# Fitting a helical minibinder to an AsnC family regulator

How can a small protein cover exposed leucines while also satisfying the polar groups around them? This site on an AsnC family transcriptional regulator from Pseudomonadota mixes nonpolar side chains with serines, glutamines and charged residues. Burying nonpolar surface is generally favorable, but a polar group that loses its water needs a new hydrogen-bond partner.

The target sequence, which may be one domain of the protein: MSDEIDQLLISALMQDSRSSLKTLASLSGLSSPSVAERIRKLEEREVIKGYTVEVDPKAFGYQLQAIIRIRPLPGQLQEVERQIQNIPQFTECDKVTGDDCFIARLHVRSIEQLDSLLDGLNAYAETNTSIIKKSPVKRRLPPMA

The starting design, an 85-residue minibinder with two helices at the interface: NDDETERLIRRADRIIRKTYMKLALRVAKVYAKLQKAARKLGTKAGEKLARKLHRQQIRAVLGILEGADQMVRLARRLIEEAAAQ

Predicted complex (target, then binder):
């Protein structure tokens, strides 16, 4: 996508996703129906995948975050994947190339909770866990241009 | 502490983005007035100028929104530096 108007609309929504159609129309110099049509097309093409809110897990007692590398034991790949999907404390998980590894982000309320979750997984997988000390870069969109 | 630092950064983020959005809107309105004036000339040259002004409007707004991102990054760095003192 290289349309500068579409880039403007996306940028404005990323600054404030609650921007009104009137605001977006004023910023872009288009009519409100034209802006609405452009946004609908961006949604239809899944360039805009959805709208959400960002919430701080610490508000719900999740004081610790960890990055965990999970290597299933032989024959356990599907079972490990199923368990990861069913443990809501895993908020992200990617299967990465090479060693059939999963790399995941885990939120826990205590070290004891972390240990308990790891114990459950260790029957099916080797794990390597790093407690997150700081997140210098929040997840963000790479440059559009 | 680290939690207070992150709260300040998030508040600065919100203030900066709101302020730059207001600036972008004001700039867009100026370009809209200029485009309207150009179209009132009723000539091919006036219409060509209006289209040029519209392209300039888009680029100006994009630049302002990019500037908001840059200012938020600067604010984070300065707040973190101050908290480390």
């Amino acid at each position: 996508m290289s349309d500068e108007i579409d880039q403007l609309l996306i940028s404005a929504l990323m600054q404030d996703s609650r921007s009104s159609l009137k605001t977006l129309a004023s910023l872009s110099g288009l009519s409100s129906p034209s802006v609405a049509e452009r946004i609908r097309k961006l949604e239809e093409r899944e360039v805009i995948k959805g709208y959400t809110v960002e919430v701080d897990p610490k508000a719900f007692g999740y004081q610790l975050q960890a990055i965990i590398r999970i290597r299933p034991l032989p024959g356990q790949l599907q079972e490990v994947e199923r368990q990861i999907q069913n443990i809501p404390q895993f908020t992200e998980c990617d299967k990465v190339t090479g060693d059939d590894c999963f790399i995941a982000r885990l939120h826990v309320r205590s070290i004891e909770q972390l240990d308990s979750l790891l114990d459950g997984l260790n029957a099916y997988a080797e794990t390597n866990t790093s407690i997150i000390k700081k997140s210098p870069v929040k997840r963000r969109l790479p440059p559009m241009a | 502490n680290d939690d207070e630092t992150e709260r300040l950064i998030r508040r600065a983020d919100r203030i900066i983005r709101k302020t730059y959005m207001k600036l972008a809107l004001r700039v867009a309105k100026v370009y809209a007035k200029l485009q309207k004036a150009a179209r009132k000339l009723g000539t091919k040259a006036g219409e060509k100028l209006a289209r040029k002004l519209h392209r300039q409007q888009i680029r100006a707004v994009l630049g302002i929104l990019e500037g908001a991102d840059q200012m938020v990054r600067l604010a984070r760095r300065l707040i973190e530096e101050a908290a480390a003192q």

Every structure and every effect on binding described here is a computed prediction, not a measurement. Each mutant is built on the best design so far and compared with it, and its substitutions carry forward only if computed binding goes up.

## Around target L8 and L27

What does A24V/I58M do? Binder A24, in the first helix, grazes target L27, while I58, in the second, rests against target E4, I5, L8 and S28. Computed binding goes down sharply. The mutant cannot be placed on the target with confidence. Either the bulkier valine or the longer, more flexible methionine could upset the fit.

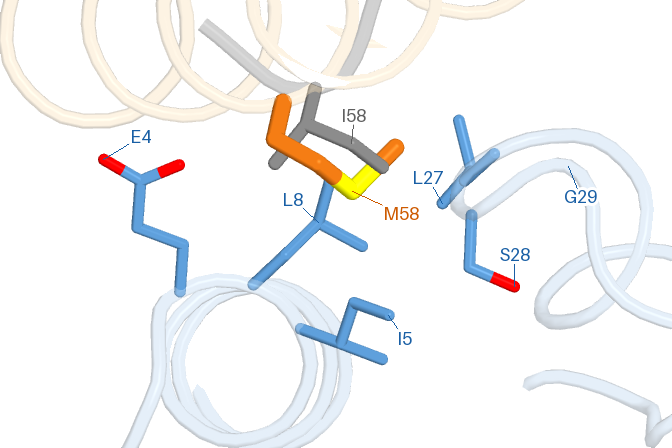
I58M is shown near target E4, I5, L8 and S28, with the old side chain gray, the new one orange and target residues blue. The close-ups each come from a single predicted structure, whose polar contacts are dashed; a bond that most other predictions lack is treated as absent in the text.

How does L65F fare? Binder L65, in the second helix, lies against target S11, A12 and Q15 and makes a backbone hydrogen bond with Q15. Computed binding goes up, and this becomes the best design so far. F65 keeps that packing and also reaches target L27, although the hydrogen bond goes and binder M21 leaves target A12. The larger ring probably fills nonpolar space that leucine leaves open.

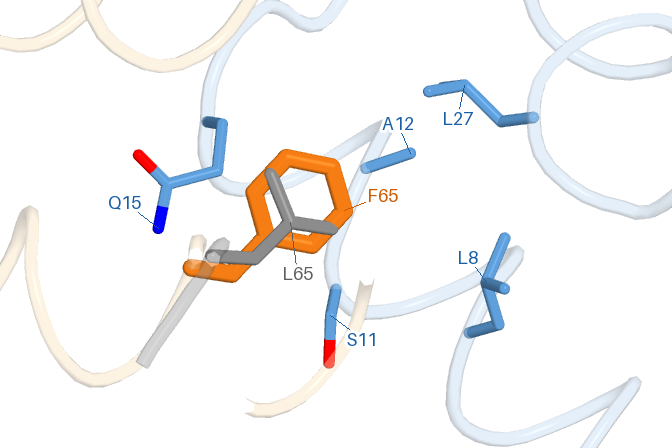
L65F is shown with target S11, A12, Q15 and L27.

What follows from L25H, in the first helix, where leucine covers target T23 and L27? Computed binding goes down. Histidine touches the same residues, but binder M21 and F65, both against target L27 in the best design so far, lose that contact. A flat, polar ring seems to support this cluster less well than leucine.

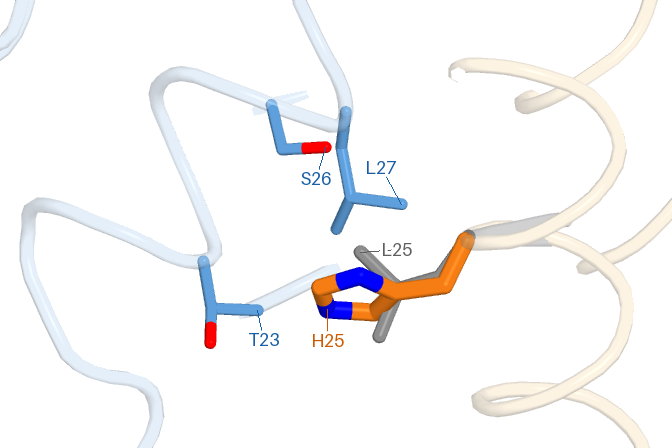
L25H appears beside target T23, S26 and L27.

What about L25E/Q57R? Along with that same leucine, this replaces a second-helix glutamine that hydrogen-bonds to the backbone of target S26 and L27. The pair sends computed binding down. E25 touches only target T23, and binder M21 and F65 again lose L27. R57 keeps the bond to target S26 and lies against G29. A charge beside the nonpolar cluster is the likelier culprit, though the substitutions are not separated.

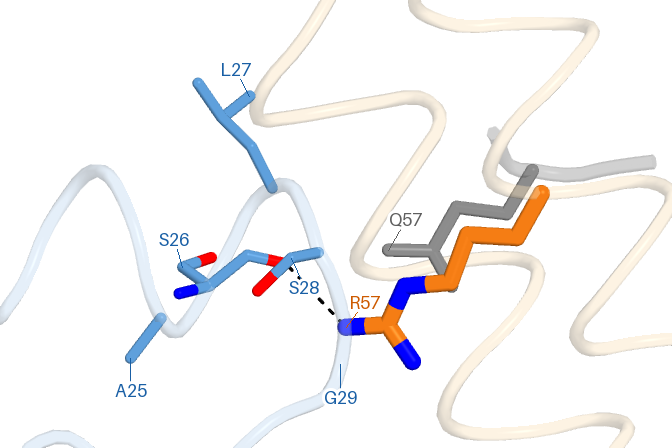
Q57R is shown along target S26 to G29.

## Polar contacts and the packing beside them

How does Q57R behave in the mutant Q57R/D69N? Binder Q57 bonds to the target backbone at S26 and L27, and D69, farther along the second helix, bonds to target Q15. Computed binding stays about level, so neither substitution is kept. R57 bonds to target S26 and leans on S28, while N69 still bonds to Q15. The new side chains appear to do much the same work as the old.

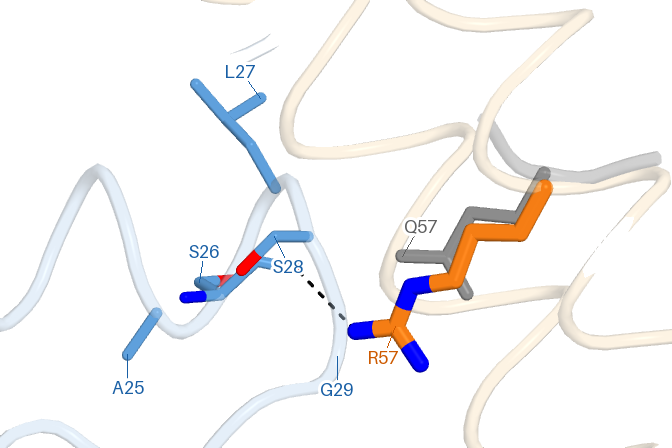
Q57R is drawn with target S26, L27 and S28.

What happens with F65P/D69N, which replaces the ring against target S11, A12, Q15 and L27 and the aspartate bonded to Q15? Computed binding goes down. P65 only brushes target S11 and Q15, and N69 has no lasting contact. Binder R17 loses target Q15 and L25 loses T23, although L62 gains E4. Proline is the stronger suspect, since it removes the ring and lacks the backbone NH that a helix needs.

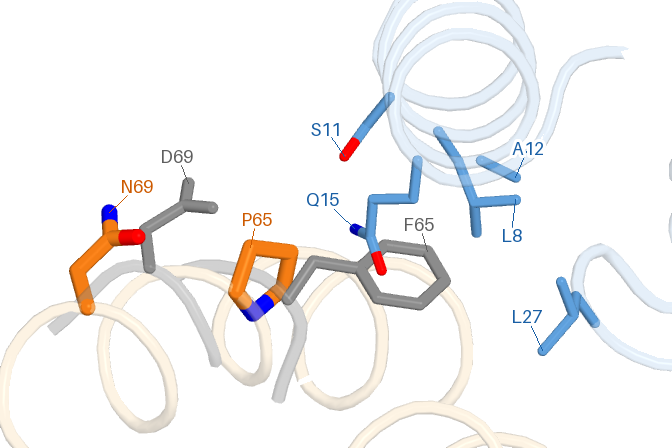
F65P and D69N are shown near target S11, A12, Q15 and L27.

Where does I58Y/L62H lead? Both binder residues touch target L8, with I58 also meeting E4, I5 and S28, and L62 meeting Q7. Computed binding goes far down, and no reliable arrangement of the complex emerges. Rings bearing polar groups may fit poorly over this leucine, but the blame cannot be divided.

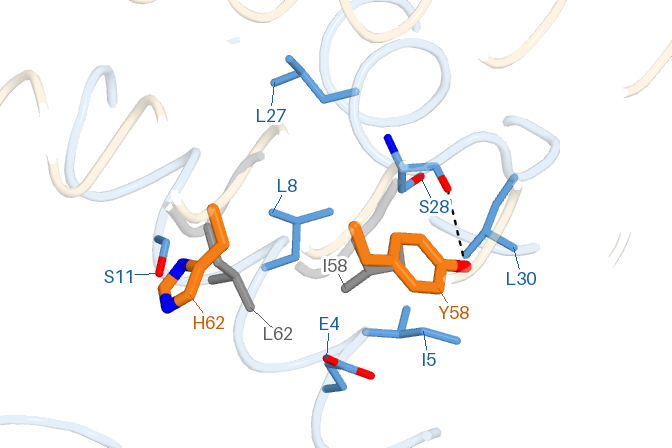
I58Y and L62H are shown around target E4, I5, L8 and S28.

What is the effect of E80I, near the end of the second helix, where glutamate forms a salt bridge with target K134? Computed binding hardly moves, and E80 stays. Isoleucine merely skims the lysine. The salt bridge probably contributes little, as is common when water competes for both charges.

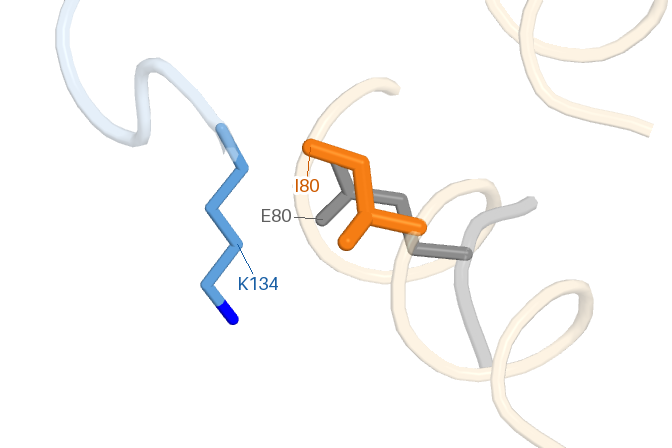
E80I appears beside target K134.

And L34K/Q57R? Binder L34, in the first helix, has no persistent target contact, and Q57 bonds to the backbone of target S26 and L27. Computed binding goes up, and both substitutions join the best design so far. K34 also stays clear of the target, while R57 bonds to S26 and lies against G29. Arginine may suit this edge, or lysine may help the binder indirectly. Neither is tested alone, and the contacts do not settle it.

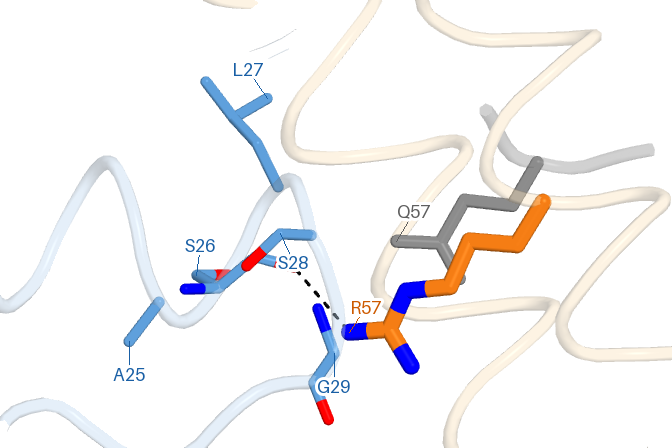
Q57R is shown beside target S26, L27 and G29.

## Along target S26 to G29

What comes of R10H/L25F? Binder R10 starts out paired with target D56 but now has no stable contact, and L25 now rests on target L27 alone. Computed binding goes down steeply. H10 finds no partner, and F25 lies on target S26 instead. Binder M21 and F65 lose target L27, and D69 loses Q15. The ring may be displacing its neighbors, though a share for R10H cannot be excluded.

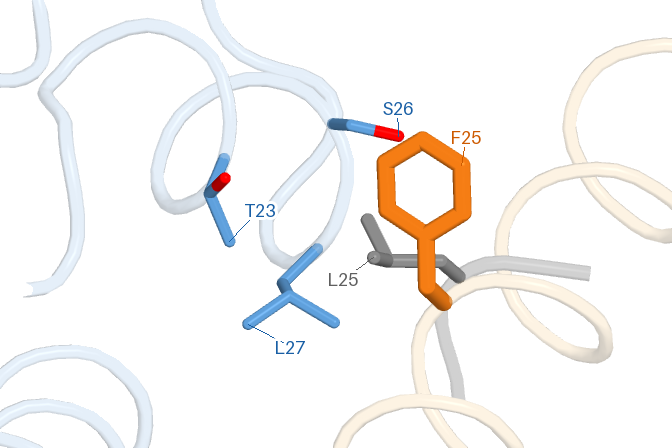
L25F is drawn with target T23, S26 and L27.

How does R57M/I58L compare? Binder R57 bonds to target S26 and touches G29, while I58 meets E4, I5, L8 and S28. Here computed binding goes down. M57 rests on target S28 without the hydrogen bond, L58 loses target E4, and binder A28 leaves target L27. Both the missing donor and the altered branching could matter.

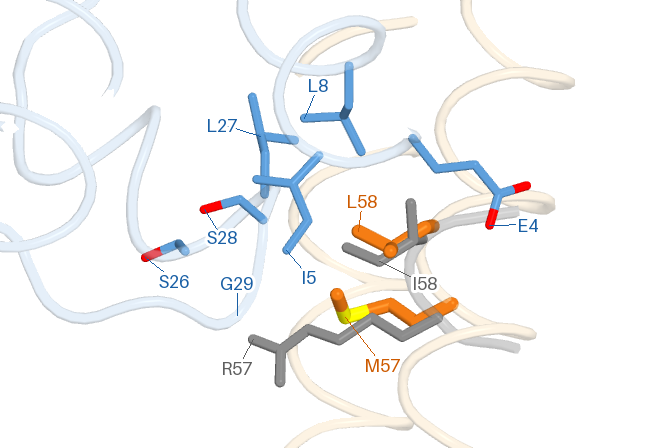
R57M and I58L are shown with target E4, I5, L8 and S26 to G29.

What does R57Y/A68G bring? It replaces the arginine at target S26 and G29, along with a second-helix alanine that lightly touches target Q15. Computed binding goes down by a wide margin. Yet Y57 bonds to the backbone of target S26, L27 and S28 and packs along L27 to G29, while G68 has no steady partner. These richer contacts do not explain the drop. Glycine may destabilize the helix, or tyrosine may carry a hidden cost.

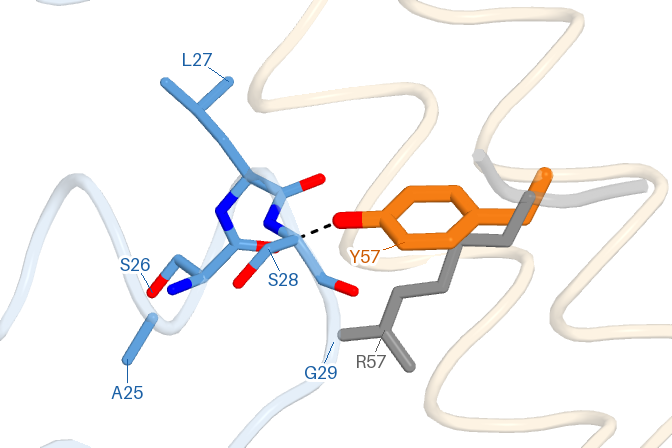
R57Y is shown along target S26 to G29.

What happens when V61F replaces the second-helix valine that touches both target L8 and L27? Computed binding goes down sharply, leaving no trustworthy model of the complex. The space between these leucines probably fits valine but has no room for a ring.

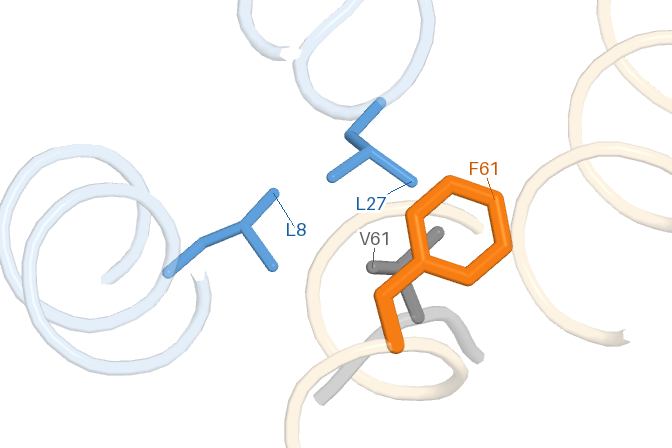
V61F appears with target L8 and L27.

How about H54R, in the second helix, where histidine hydrogen-bonds to the backbone of target S28? The mutant takes computed binding far down. R54 only grazes target S28, G29 and L30. Binder I58 loses target S28, and binder A28 and F65 lose target L27. Arginine can donate hydrogen bonds too, so histidine's shorter reach and rigid shape are probably what suit this spot.

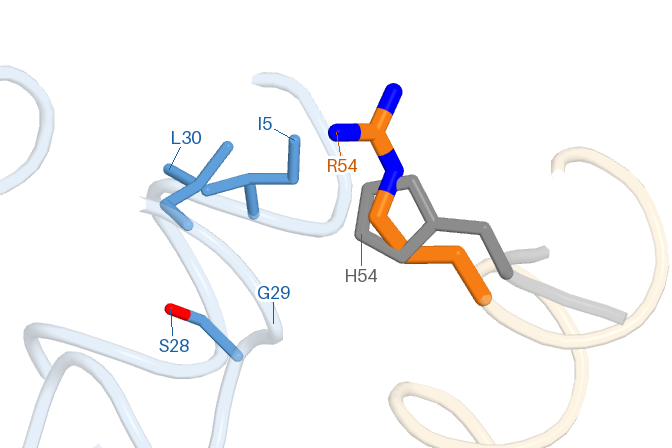
H54R is shown near target S28, G29 and L30.

What does R57V do to the position that bonds to target S26 and touches G29? Computed binding goes down heavily. Valine makes no sustained target contact. It is short, has no side-chain donor and is less favorable in a helix, all plausible costs. Because this substitution comes alone, it shows that the side chain at 57 matters to the prediction.

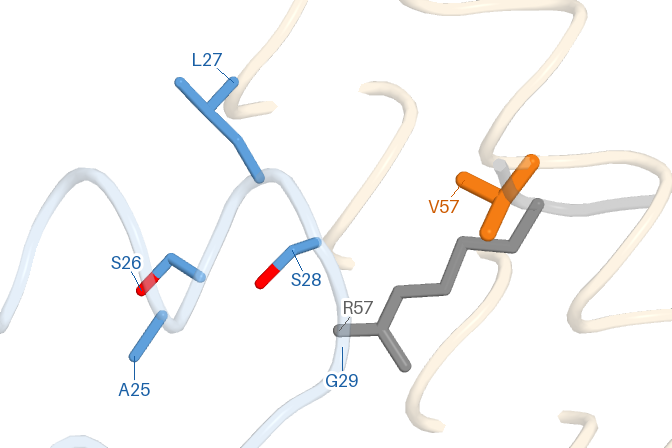
R57V is drawn beside target S26 to G29.

## Across the face from target Q7 to L27

How does L62F fare, where the binder's leucine lies against target Q7 and L8? Computed binding goes down. F62 keeps those partners and adds target S11 and M144, but binder A28 loses target L27. The ring may gain its extra contacts by shifting the binder away from a better fit elsewhere.

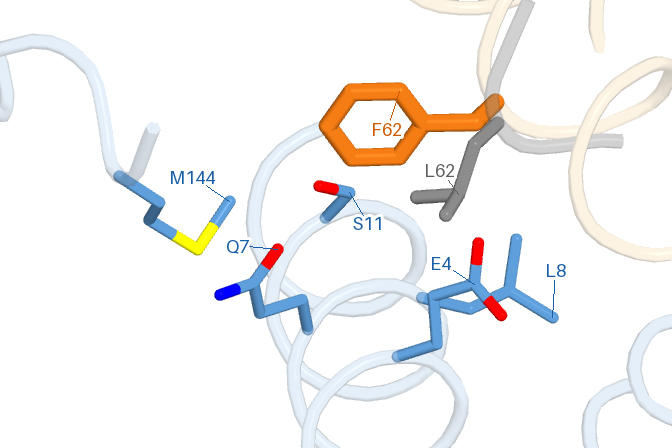
L62F is shown with target Q7, L8, S11 and M144.

What about R10Y/M21Q, both in the first helix? Binder R10 has no regular partner, and M21 rests on target L27. The result is that computed binding goes far down. Y10 remains unengaged, and Q21 only skims target D16, S19 and T23. Binder A28 and F65 lose target L27, and D69 loses Q15. A polar amide probably cannot replace methionine in the cluster, although R10Y may contribute.

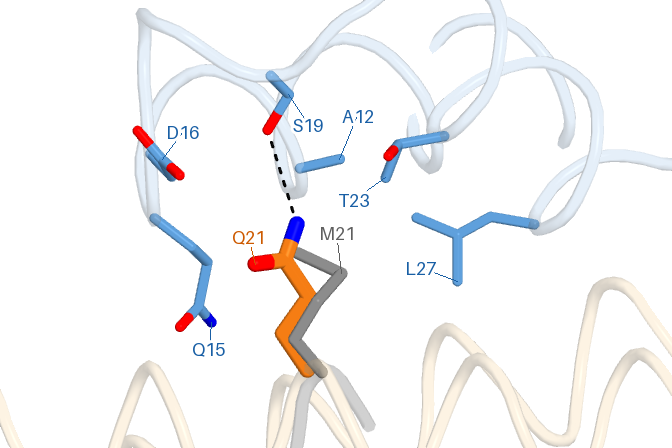
M21Q appears with target D16, S19, T23 and L27.

What follows from L25Y/A68G, with binder L25 on target L27 and A68 just touching target Q15? Computed binding goes down steeply. Y25 lies on target T23 and S26, and G68 has no lasting contact. Binder M21 trades target L27 for Q15, F65 loses L27, and D69 loses its bond to Q15. The disruption resembles that seen with F25, which points to the ring, but glycine may add to it.

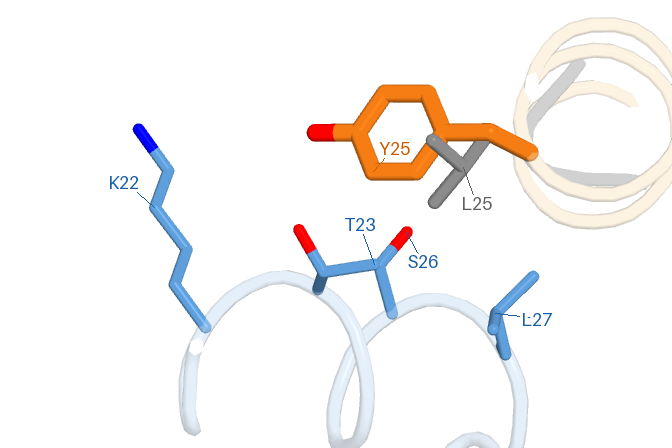
L25Y is shown with target T23, S26 and L27.

What does D69N do alone, at the aspartate that bonds to target Q15? Computed binding goes up, and the substitution is kept. N69 preserves the bond, so the contacts do not explain the gain. A neutral amide may be cheaper to strip of water than a carboxylate. The earlier Q57R/D69N mutant shows no gain, so any benefit may depend on the rest of the sequence.

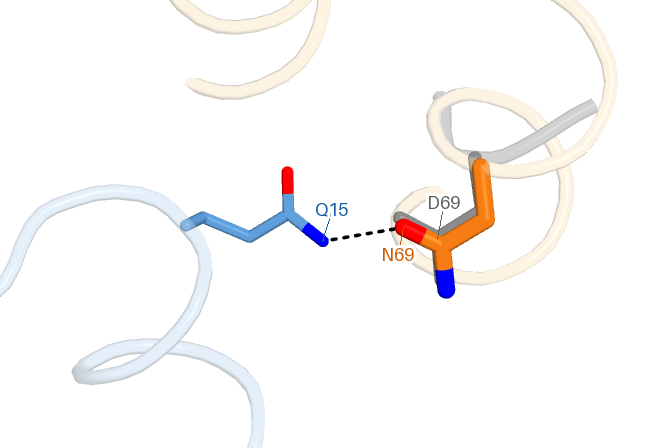
D69N is drawn beside target Q15.

## The whole interface

The best design overall carries L34K/Q57R/L65F/D69N. Its computed binding is far above that of the starting design, and its interface is predicted with confidence.

Its sequence: NDDETERLIRRADRIIRKTYMKLALRVAKVYAKKQKAARKLGTKAGEKLARKLHRQRIRAVLGIFEGANQMVRLARRLIEEAAAQ

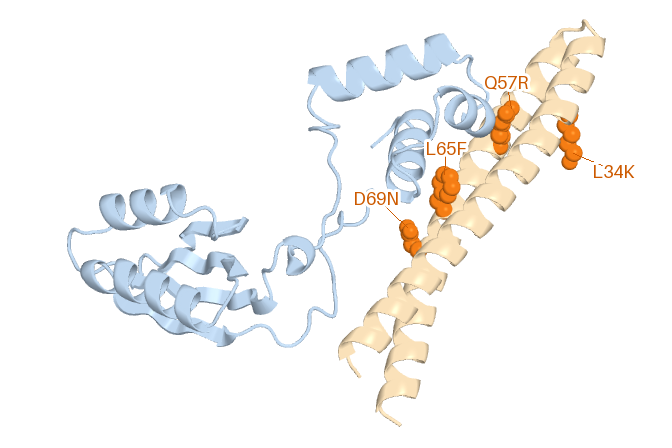
The whole final complex is shown with the target pale blue, the binder pale orange and the side chains that differ from the start as orange spheres.

The predictions favor a closely fitted nonpolar surface over target L8 and L27. Binder M21, L25, A28 and F65 gather around L27, I58 and L62 cover L8, and V61 touches both. Phenylalanine is favored at 65, but a small side chain at 61 and leucine at 62. Every mutant that replaces L25 has lower computed binding, as does every one that replaces I58, although those at 58 always include another substitution.

Around this core, the predictions favor well-placed hydrogen bonds: histidine at 54 for the backbone of target S28, a long donor such as arginine at 57 for S26, and R17 and a neutral N69 for target Q15. Binder D3 and R59 form salt bridges with target K58 and E4 but go untested, and the bridge from E80 to target K134 appears dispensable.

The predictions argue against rings at 25, 61 and 62, arginine at 54 and valine at 57. On the evidence of paired substitutions only, they also discourage polar side chains at 21 and proline or glycine in the second helix. Added contacts deserve caution when they loosen the packing on target L27.